The starting design was a 120-residue nanobody modelled against a thioesterase family protein from Bacillales, where it lay across a patch of β-strands and the loops beside them.

Target sequence: MTKTIDEVRESFEASPFFSHIGFEIIHFEEGNVLLNLPIQEKLFNVNGTLHGGVHATMLDLIIGMAIRSTTKTRCTTMNLNINYLAPSAGGSITAKGRILQQGYRIVTAEGELYDSEGTMLAKGIGTYKLIRDK

Starting nanobody: QVQLVESGGGMVQPGGSLRLSCAASGFSDSPGMMSWVRRAPGKGPEWVSYIFTDFAGGIYADSVKGRFTISRDNAKNTLYLQMNSLKPEDTALYYCARRVPEDLDAPTYWGQGTQVTVSS

A model of the two together, with the target as the first chain:
Amino acid sequence: MTKTIDEVRESFEASPFFSHIGFEIIHFEEGNVLLNLPIQEKLFNVNGTLHGGVHATMLDLIIGMAIRSTTKTRCTTMNLNINYLAPSAGGSITAKGRILQQGYRIVTAEGELYDSEGTMLAKGIGTYKLIRDK
Amino acid sequence: QVQLVESGGGMVQPGGSLRLSCAASGFSDSPGMMSWVRRAPGKGPEWVSYIFTDFAGGIYADSVKGRFTISRDNAKNTLYLQMNSLKPEDTALYYCARRVPEDLDAPTYWGQGTQVTVSS
């Protein structure tokens, strides 16, 4: 059974990891998702800047959300290539995702992270496999 | 010529409300990030709220969440900030700003600011 858009959103918000890190869904419509993360000290690396793993998590998450909001189908990451463009230690990080090419089983999509000043912090492009039932 | 003009500031008692406007002209209809930034006396700039013009919903600083609402009117090319439950610490010069987030070299455009004063 295909989940509704609201059920898809709720499945992300119900994740303990999602709540623990502090992600906020700002907008959630088919193919059009905006995700925010208020930066907290618990997310810093030993050098006092945001851990690169947080950027990667946000990019993987926003792309997965964009794909699931459109296809209503679970997906798994095959690859994600990330370019880290600027550091951020404070404020909020906002993620935007979009589908570039949608096939029956394979989706190519991209994500972008921005800080509160509009600086692009990272950009990722990945390939995702749709998990289809028979 | 691109221009951002803020208005709607003034004096208000604690607990009061104000609505700020930012009229934009000379910008194309392309997507962008628009924001409110404030500068309190003797302090540096503090981001308040921002919105991506092609999405619904705003992002807010913790100090204003639940009290302020950012919105826009595309037909009028105007950004708004509804400020409720105002506190003395909200006293500041409020600036409107716009940036194209996909262009790493694009400048940030600023208005001249509108003063908000919250005092008894």
């Amino acid at each position: 059974m295909t989940k509704t858009i609201d059920e898809v959103r709720e499945s992300f918000e119900a994740s303990p990891f999602f709540s623990h890190i502090g992600f906020e869904i700002i907008h959630f419509e088919e193919g059009n998702v905006l995700l925010n993360l208020p930066i907290q000290e618990k997310l810093f690396n030993v050098n006092g800047t945001l851990h690169g793993g947080v950027h990667a998590t946000m990019l993987d998450l926003i792309i997965g959300m964009a794909i699931r909001s459109t296809t209503k189908t679970r997906c798994t990451t095959m690859n994600l290539n990330i370019n880290y463009l600027a550091p951020s230690a404070g404020g909020s990080i906002t993620a935007k995702g979009r589908i570039l090419q949608q096939g029956y089983r394979i989706v190519t999509a991209e994500g972008e992270l921005y800080d509160s000043e509009g600086t692009m912090l990272a950009k990722g492009i990945g390939t995702y496999k749709l998990i289809r039932d028979k | 010529q691109v221009q951002l003009v803020e208005s709607g500031g003034g004096m208000v008692q604690p607990g009061g409300s104000l609505r700020l406007s930012c009229a934009a002209s000379g910008f194309s209809d392309s997507p962008g990030m628009m924001s409110w930034v404030r500068r309190a006396p003797g302090k540096g700039p503090e981001w308040v709220s921002y919105i991506f013009t092609d999405f619904a919903g705003g992002i807010y600083a913790d100090s204003v969440k639940g009290r302020f609402t950012i919105s826009r009117d595309n037909a009028k090319n105007t950004l708004y900030l509804q400020m409720n439950s105002l506190k003395p610490e909200d006293t500041a010069l409020y600036y409107c700003a716009r940036r194209v987030p996909e262009d790493l070299d694009a400048p940030t455009y600023w208005g001249q600011g509108t003063q908000v004063t919250v005092s008894s």

Residues are numbered sequentially along each chain, not by an antibody scheme. The binder's CDR2 covered the strands: Tyr50 hydrogen-bonded to target Thr94, while Phe52 and Phe55 both lay against target Leu34 and Lys96. Met33 of CDR1 and Arg99 of CDR3 met the target loop around Gly118, and further along CDR3, Pro101 and Glu102 sat by target Tyr114 and Glu112, respectively. The framework residues Trp47 and Lys65 also reached the target. All structures and binding outcomes described here were computed, not measured.

The first step, Y50R, made predicted binding far weaker. The tyrosine had both bonded to target Thr94 and rested against Ser116, and with arginine the nanobody could not be placed reliably. A flexible, charged side chain was probably a poor substitute for a rigid ring carrying a hydroxyl. The starting design remained the incumbent, the best design so far and the parent of the next variant.

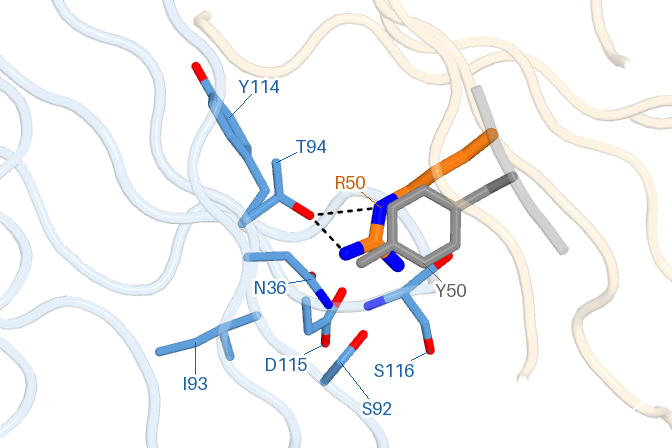
Y50R near target Thr94 and Ser116, with the old side chain in gray, the new one in orange and target residues in blue. Here and below, any dashes link polar atoms that lie close in one sampled model; the description keeps to bonds found in a majority of the models.

E102G, in CDR3, ranked better and became the incumbent. The glutamate had held its negative charge close to that of target Glu112, whereas glycine made a backbone-to-backbone hydrogen bond with target Gly118. Relief of repulsion and a closer approach of the main chain plausibly outweighed the loss of a hydrogen bond between binder Arg99 and target Thr119.

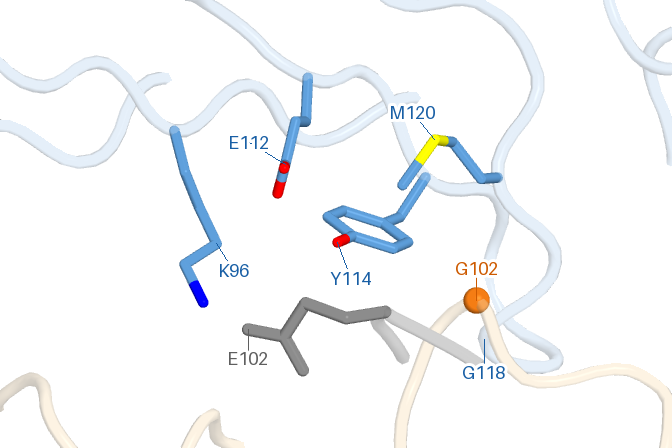
E102G beside target Glu112, Tyr114 and Gly118.

G58T/G102A was computed to be strongly unfavorable and was dropped. Binder Gly58 had only grazed target Ile26, and Gly102 had supplied the bond to target Gly118. The variant had no dependable binding geometry. Glycine allows tight approaches and backbone angles that other residues resist, so either replacement could have been responsible.

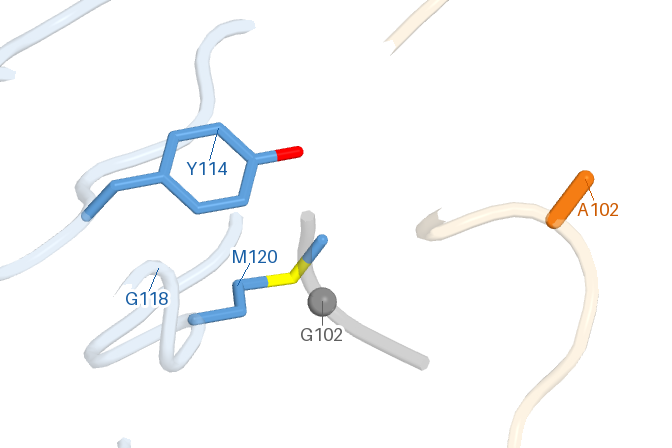
G102A overlaid on the earlier design's pose, with target Tyr114, Gly118 and Met120.

With D54E/P101T, predicted binding improved, and both mutations were carried forward. In CDR2, the longer Glu54 kept the salt bridge that aspartate had made with target Lys96. Thr101 lay against target Tyr114 as proline had, and added a hydrogen bond to that same lysine. The backbone bond of binder Gly102 moved from target Gly118 to Tyr114, and binder Arg99 regained target Thr119. The richer polar network may have helped, though neither mutation was tested alone.

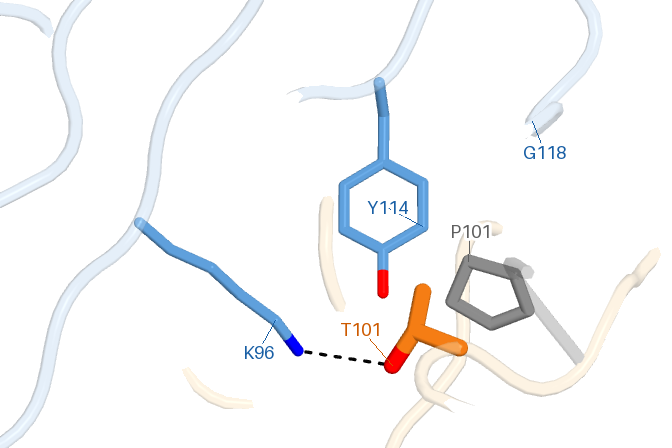
P101T with target Lys96, Tyr114 and Gly118.

The next step, T101L/G102E, ranked far worse than this new incumbent. Leu101 touched target Tyr114 and Gly118 but could not hydrogen-bond to Lys96. Glu102 gave up the backbone bond to target Tyr114 and found no lasting partner. Since removing this glutamate had helped earlier, its return was the likelier culprit.

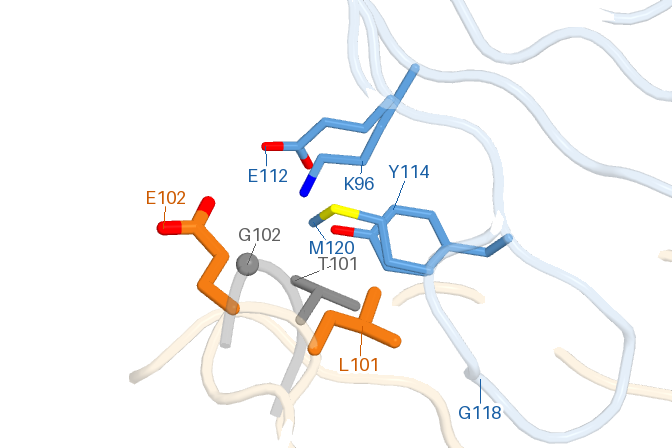
T101L/G102E among target Lys96, Glu112, Tyr114 and Gly118.

F55V/G102E reduced predicted binding. Phe55 had spread over target His27, Asn32, Val33, Leu34 and Lys96, of which the smaller valine reached only His27 and Leu34. Glu102 again had no stable contact, and binder Thr101 lost its bond to target Lys96. Thinner packing on the strands may have added to the cost of the glutamate, but the two could not be separated.

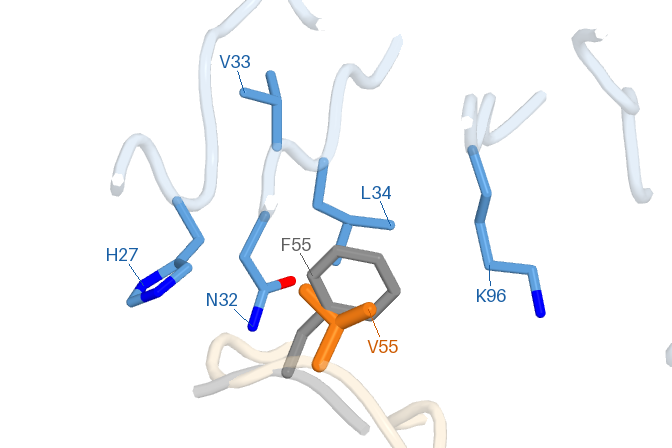
F55V over target His27, Asn32, Val33, Leu34 and Lys96.

Y50L/G58Y was far inferior by the score, and no trustworthy complex emerged. Leucine is hydrophobic but has no hydroxyl to offer target Thr94, while tyrosine at binder position 58 put a large ring where glycine had just brushed target Ile26. A missing bond, crowding or both could account for the result.

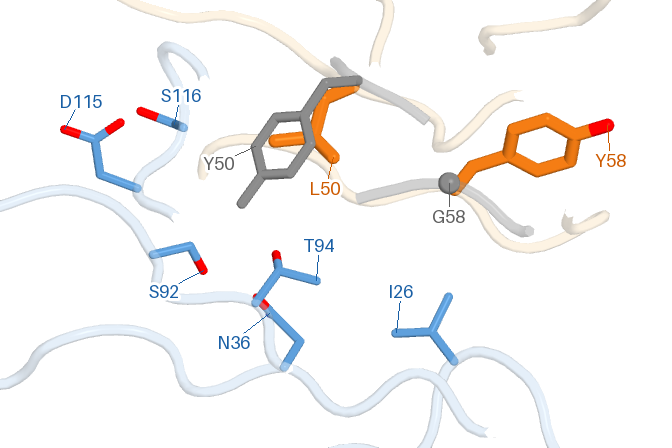
Y50L/G58Y near target Ile26, Thr94 and Ser116.

For T101Q/G102L, predicted binding was much weaker. Gln101 kept neither the threonine's bond to target Lys96 nor its contact with Tyr114. Leu102 did lean on that target tyrosine, but in place of the glycine's backbone hydrogen bond. Nonpolar contact from position 102 apparently could not make up for what the pair had lost.

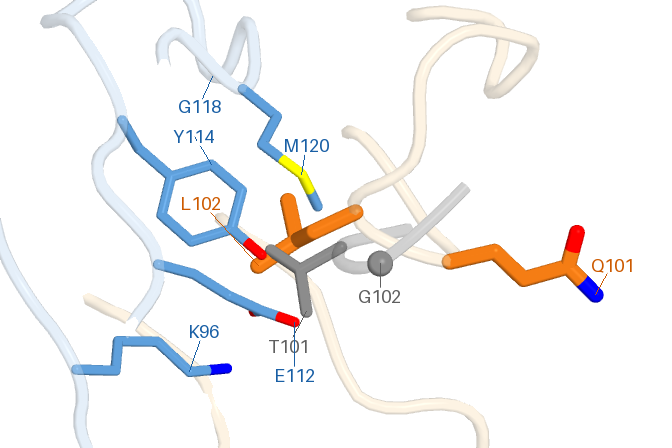
T101Q/G102L beside target Lys96, Tyr114 and Gly118.

The single mutation R99L was computed to be highly unfavorable. Arg99 had lain along target Gly118 and hydrogen-bonded to Thr119 and the backbone of Glu117, and without it the nanobody's placement became uncertain. Leucine is shorter and has no side-chain donors, which suggested that this target loop needed a long, polar partner.

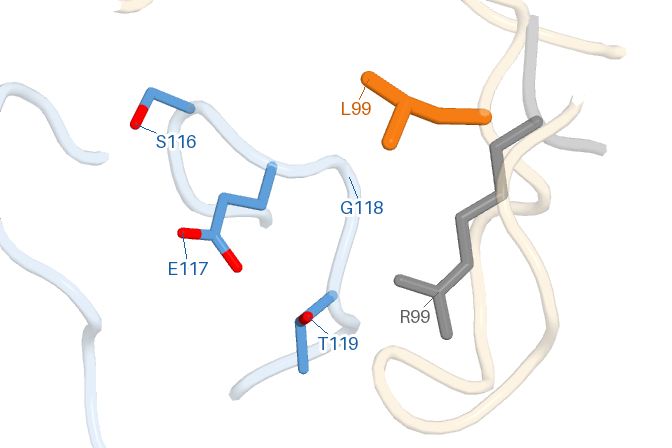
R99L overlaid on the earlier design's pose, with target Glu117, Gly118 and Thr119.

A56D left predicted binding essentially unchanged, so the incumbent stayed. This CDR2 residue bonded to target His27 through its backbone, which either amino acid can do. Aspartate added some contact with the histidine, to no evident benefit.

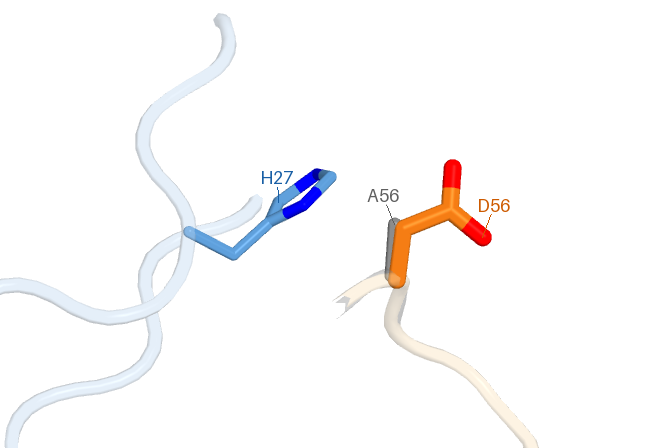
A56D next to target His27.

F55Y ranked about level with the incumbent and was not kept. Tyrosine covered the same target residues as phenylalanine: His27, Asn32, Val33, Leu34 and Lys96. The shared ring seemed to do the work, with the hydroxyl merely tolerated.

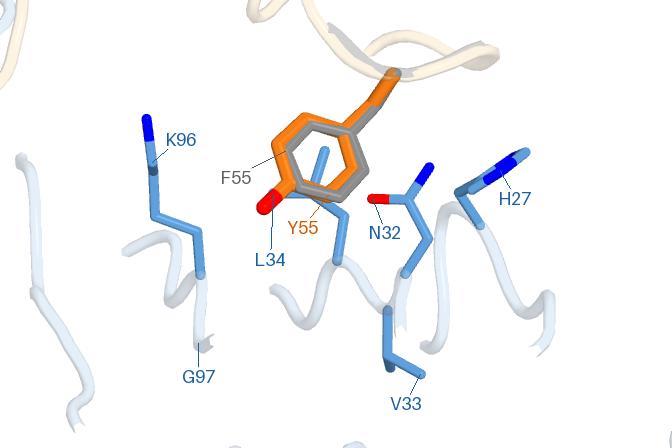
F55Y over target His27, Asn32, Val33, Leu34 and Lys96.

M33F/F52L was inferior by the score. Phe33 preserved the methionine's contacts with target Ser116, Glu117 and Gly118. Leu52, however, touched only target Lys96, where the ring had spanned Leu34, Thr94 and Tyr114. The contacts pointed to the loss of a broad aromatic face at position 52, although a cost from Phe33 could not be excluded.

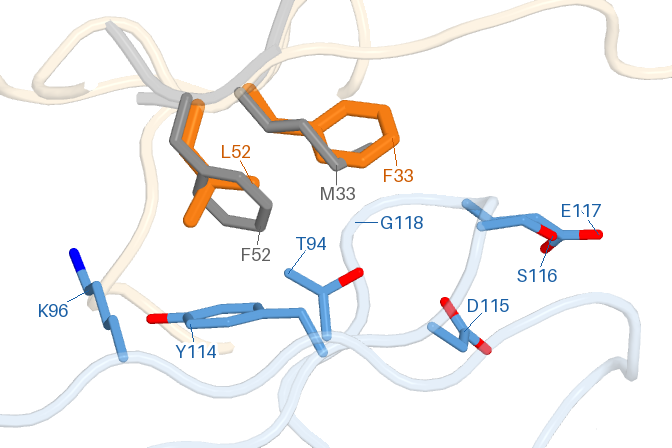
M33F/F52L with target Thr94, Lys96, Tyr114 and the loop from Ser116 to Gly118.

P31F/Y50S sharply reduced predicted binding and left no well-defined pose. Pro31 in CDR1 had made only glancing contact with target Lys96, whereas Tyr50 had engaged target Thr94 and Ser116. Serine retains a hydroxyl but is probably too short to put it in the same place. Replacing the proline may also have disturbed CDR1.

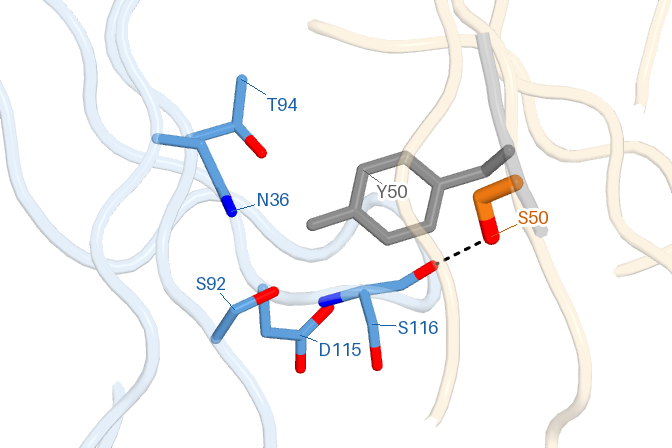
Y50S near target Asn36, Thr94 and Ser116.

R99H/T101V ranked far worse, with no convincing arrangement of the two proteins. Histidine lacks the reach that arginine had toward target Gly118 and Thr119. Valine resembles threonine in shape but lacks the hydroxyl for target Lys96. Given the result of R99L, losing the arginine may have been enough.

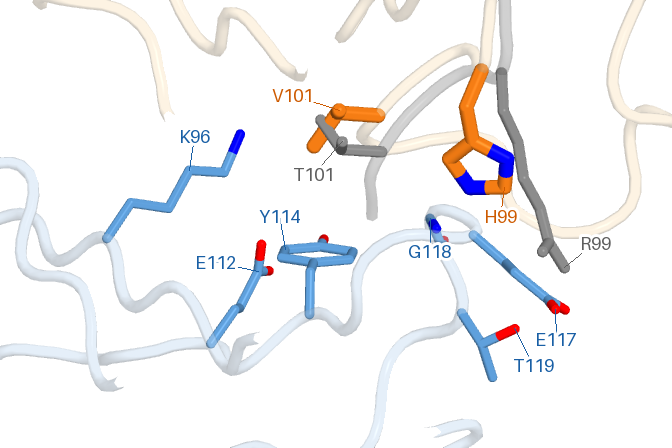
R99H/T101V overlaid on the earlier design's pose, with target Lys96, Tyr114, Gly118 and Thr119.

G32A/T101L gave stronger predicted binding and became the incumbent. Neither glycine nor alanine at CDR1 position 32 made a persistent contact with the target, so any effect there was presumably indirect. Leu101 gave up the hydrogen bond to target Lys96 but stayed against Tyr114, and binder Phe52 regained contact with the lysine. A larger nonpolar side chain may suit the tyrosine ring, though the credit could not be divided. The step also reinforced the suspicion that glutamate had been the problem in T101L/G102E.

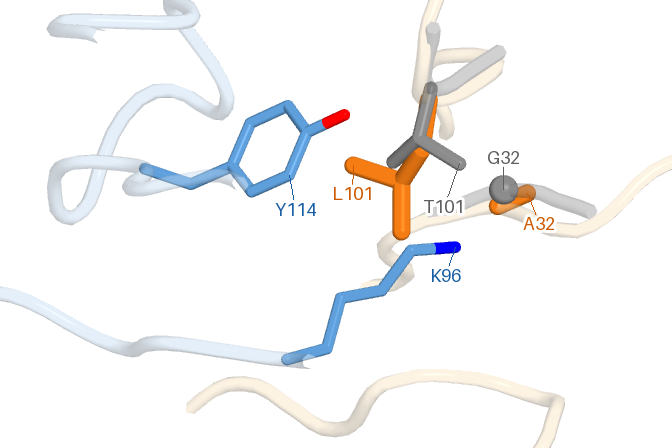
G32A/T101L with target Lys96 and Tyr114.

With M33N/Y50N, predicted binding was far weaker, and the nanobody had no reliable position on the target. Binder Met33 had rested on target Ser116 and Gly118, and binder Tyr50 had joined it on Ser116 while bonding to target Thr94. Two short, polar asparagines probably could not cover the same surface. Every earlier variant lacking Tyr50 had also fared badly, so the cost of losing the methionine remained unclear.

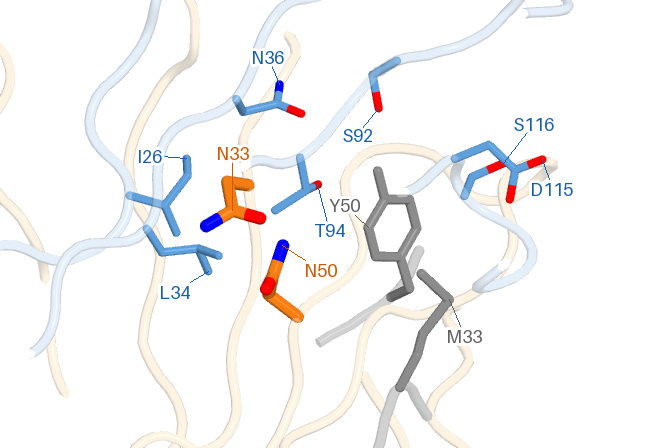
M33N/Y50N near target Leu34, Asn36, Thr94 and Ser116.

L101D was computed to be unfavorable. Aspartate still touched target Tyr114 and even formed a salt bridge with Lys96, but hydrogen bonds were lost between binder Ala56 and target His27, and between binder Arg99 and the backbone of target Glu117. Stripping water from a carboxylate is costly, and the lysine already had a partner in binder Glu54, so the new bridge may have returned little.

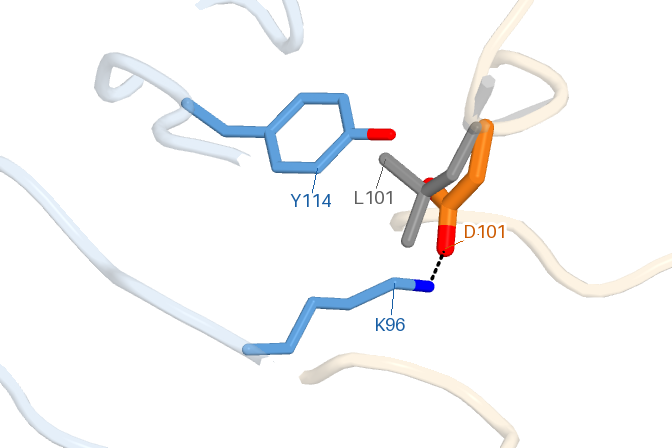
L101D beside target Lys96 and Tyr114.

The best design overall carried G32A/D54E/P101L/E102G. It ranked far better than the start, and its interface was predicted with confidence.

Final nanobody: QVQLVESGGGMVQPGGSLRLSCAASGFSDSPAMMSWVRRAPGKGPEWVSYIFTEFAGGIYADSVKGRFTISRDNAKNTLYLQMNSLKPEDTALYYCARRVLGDLDAPTYWGQGTQVTVSS

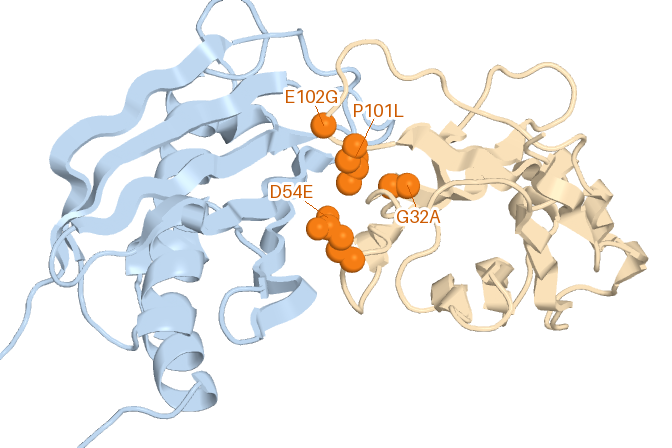
The whole final complex, with the target in pale blue, the binder in pale orange and the side chains that differ from the start as orange spheres.

Over this target's strands, the predictions favored an aromatic CDR2: Tyr50 bonding to target Thr94, Phe52 spanning target Leu34 and Tyr114, and phenylalanine or tyrosine at binder position 55. An acidic residue at binder position 54 paired with target Lys96, while position 56 accepted alanine or aspartate. Binder Trp47, Ile59 and Lys65 also made contacts but were never varied.

In CDR3, the predictions favored Arg99 for the target loop from Glu117 to Thr119, leucine rather than aspartate at position 101 against target Tyr114, and glycine at position 102 with its backbone hydrogen bond. They argued against replacing binder Tyr50 or Arg99 and against an acid at position 102 near target Glu112. Less certainly, because those mutations came in pairs, they also disfavored losing the rings at binder positions 52 and 55 or adding bulk at positions 58 and 102.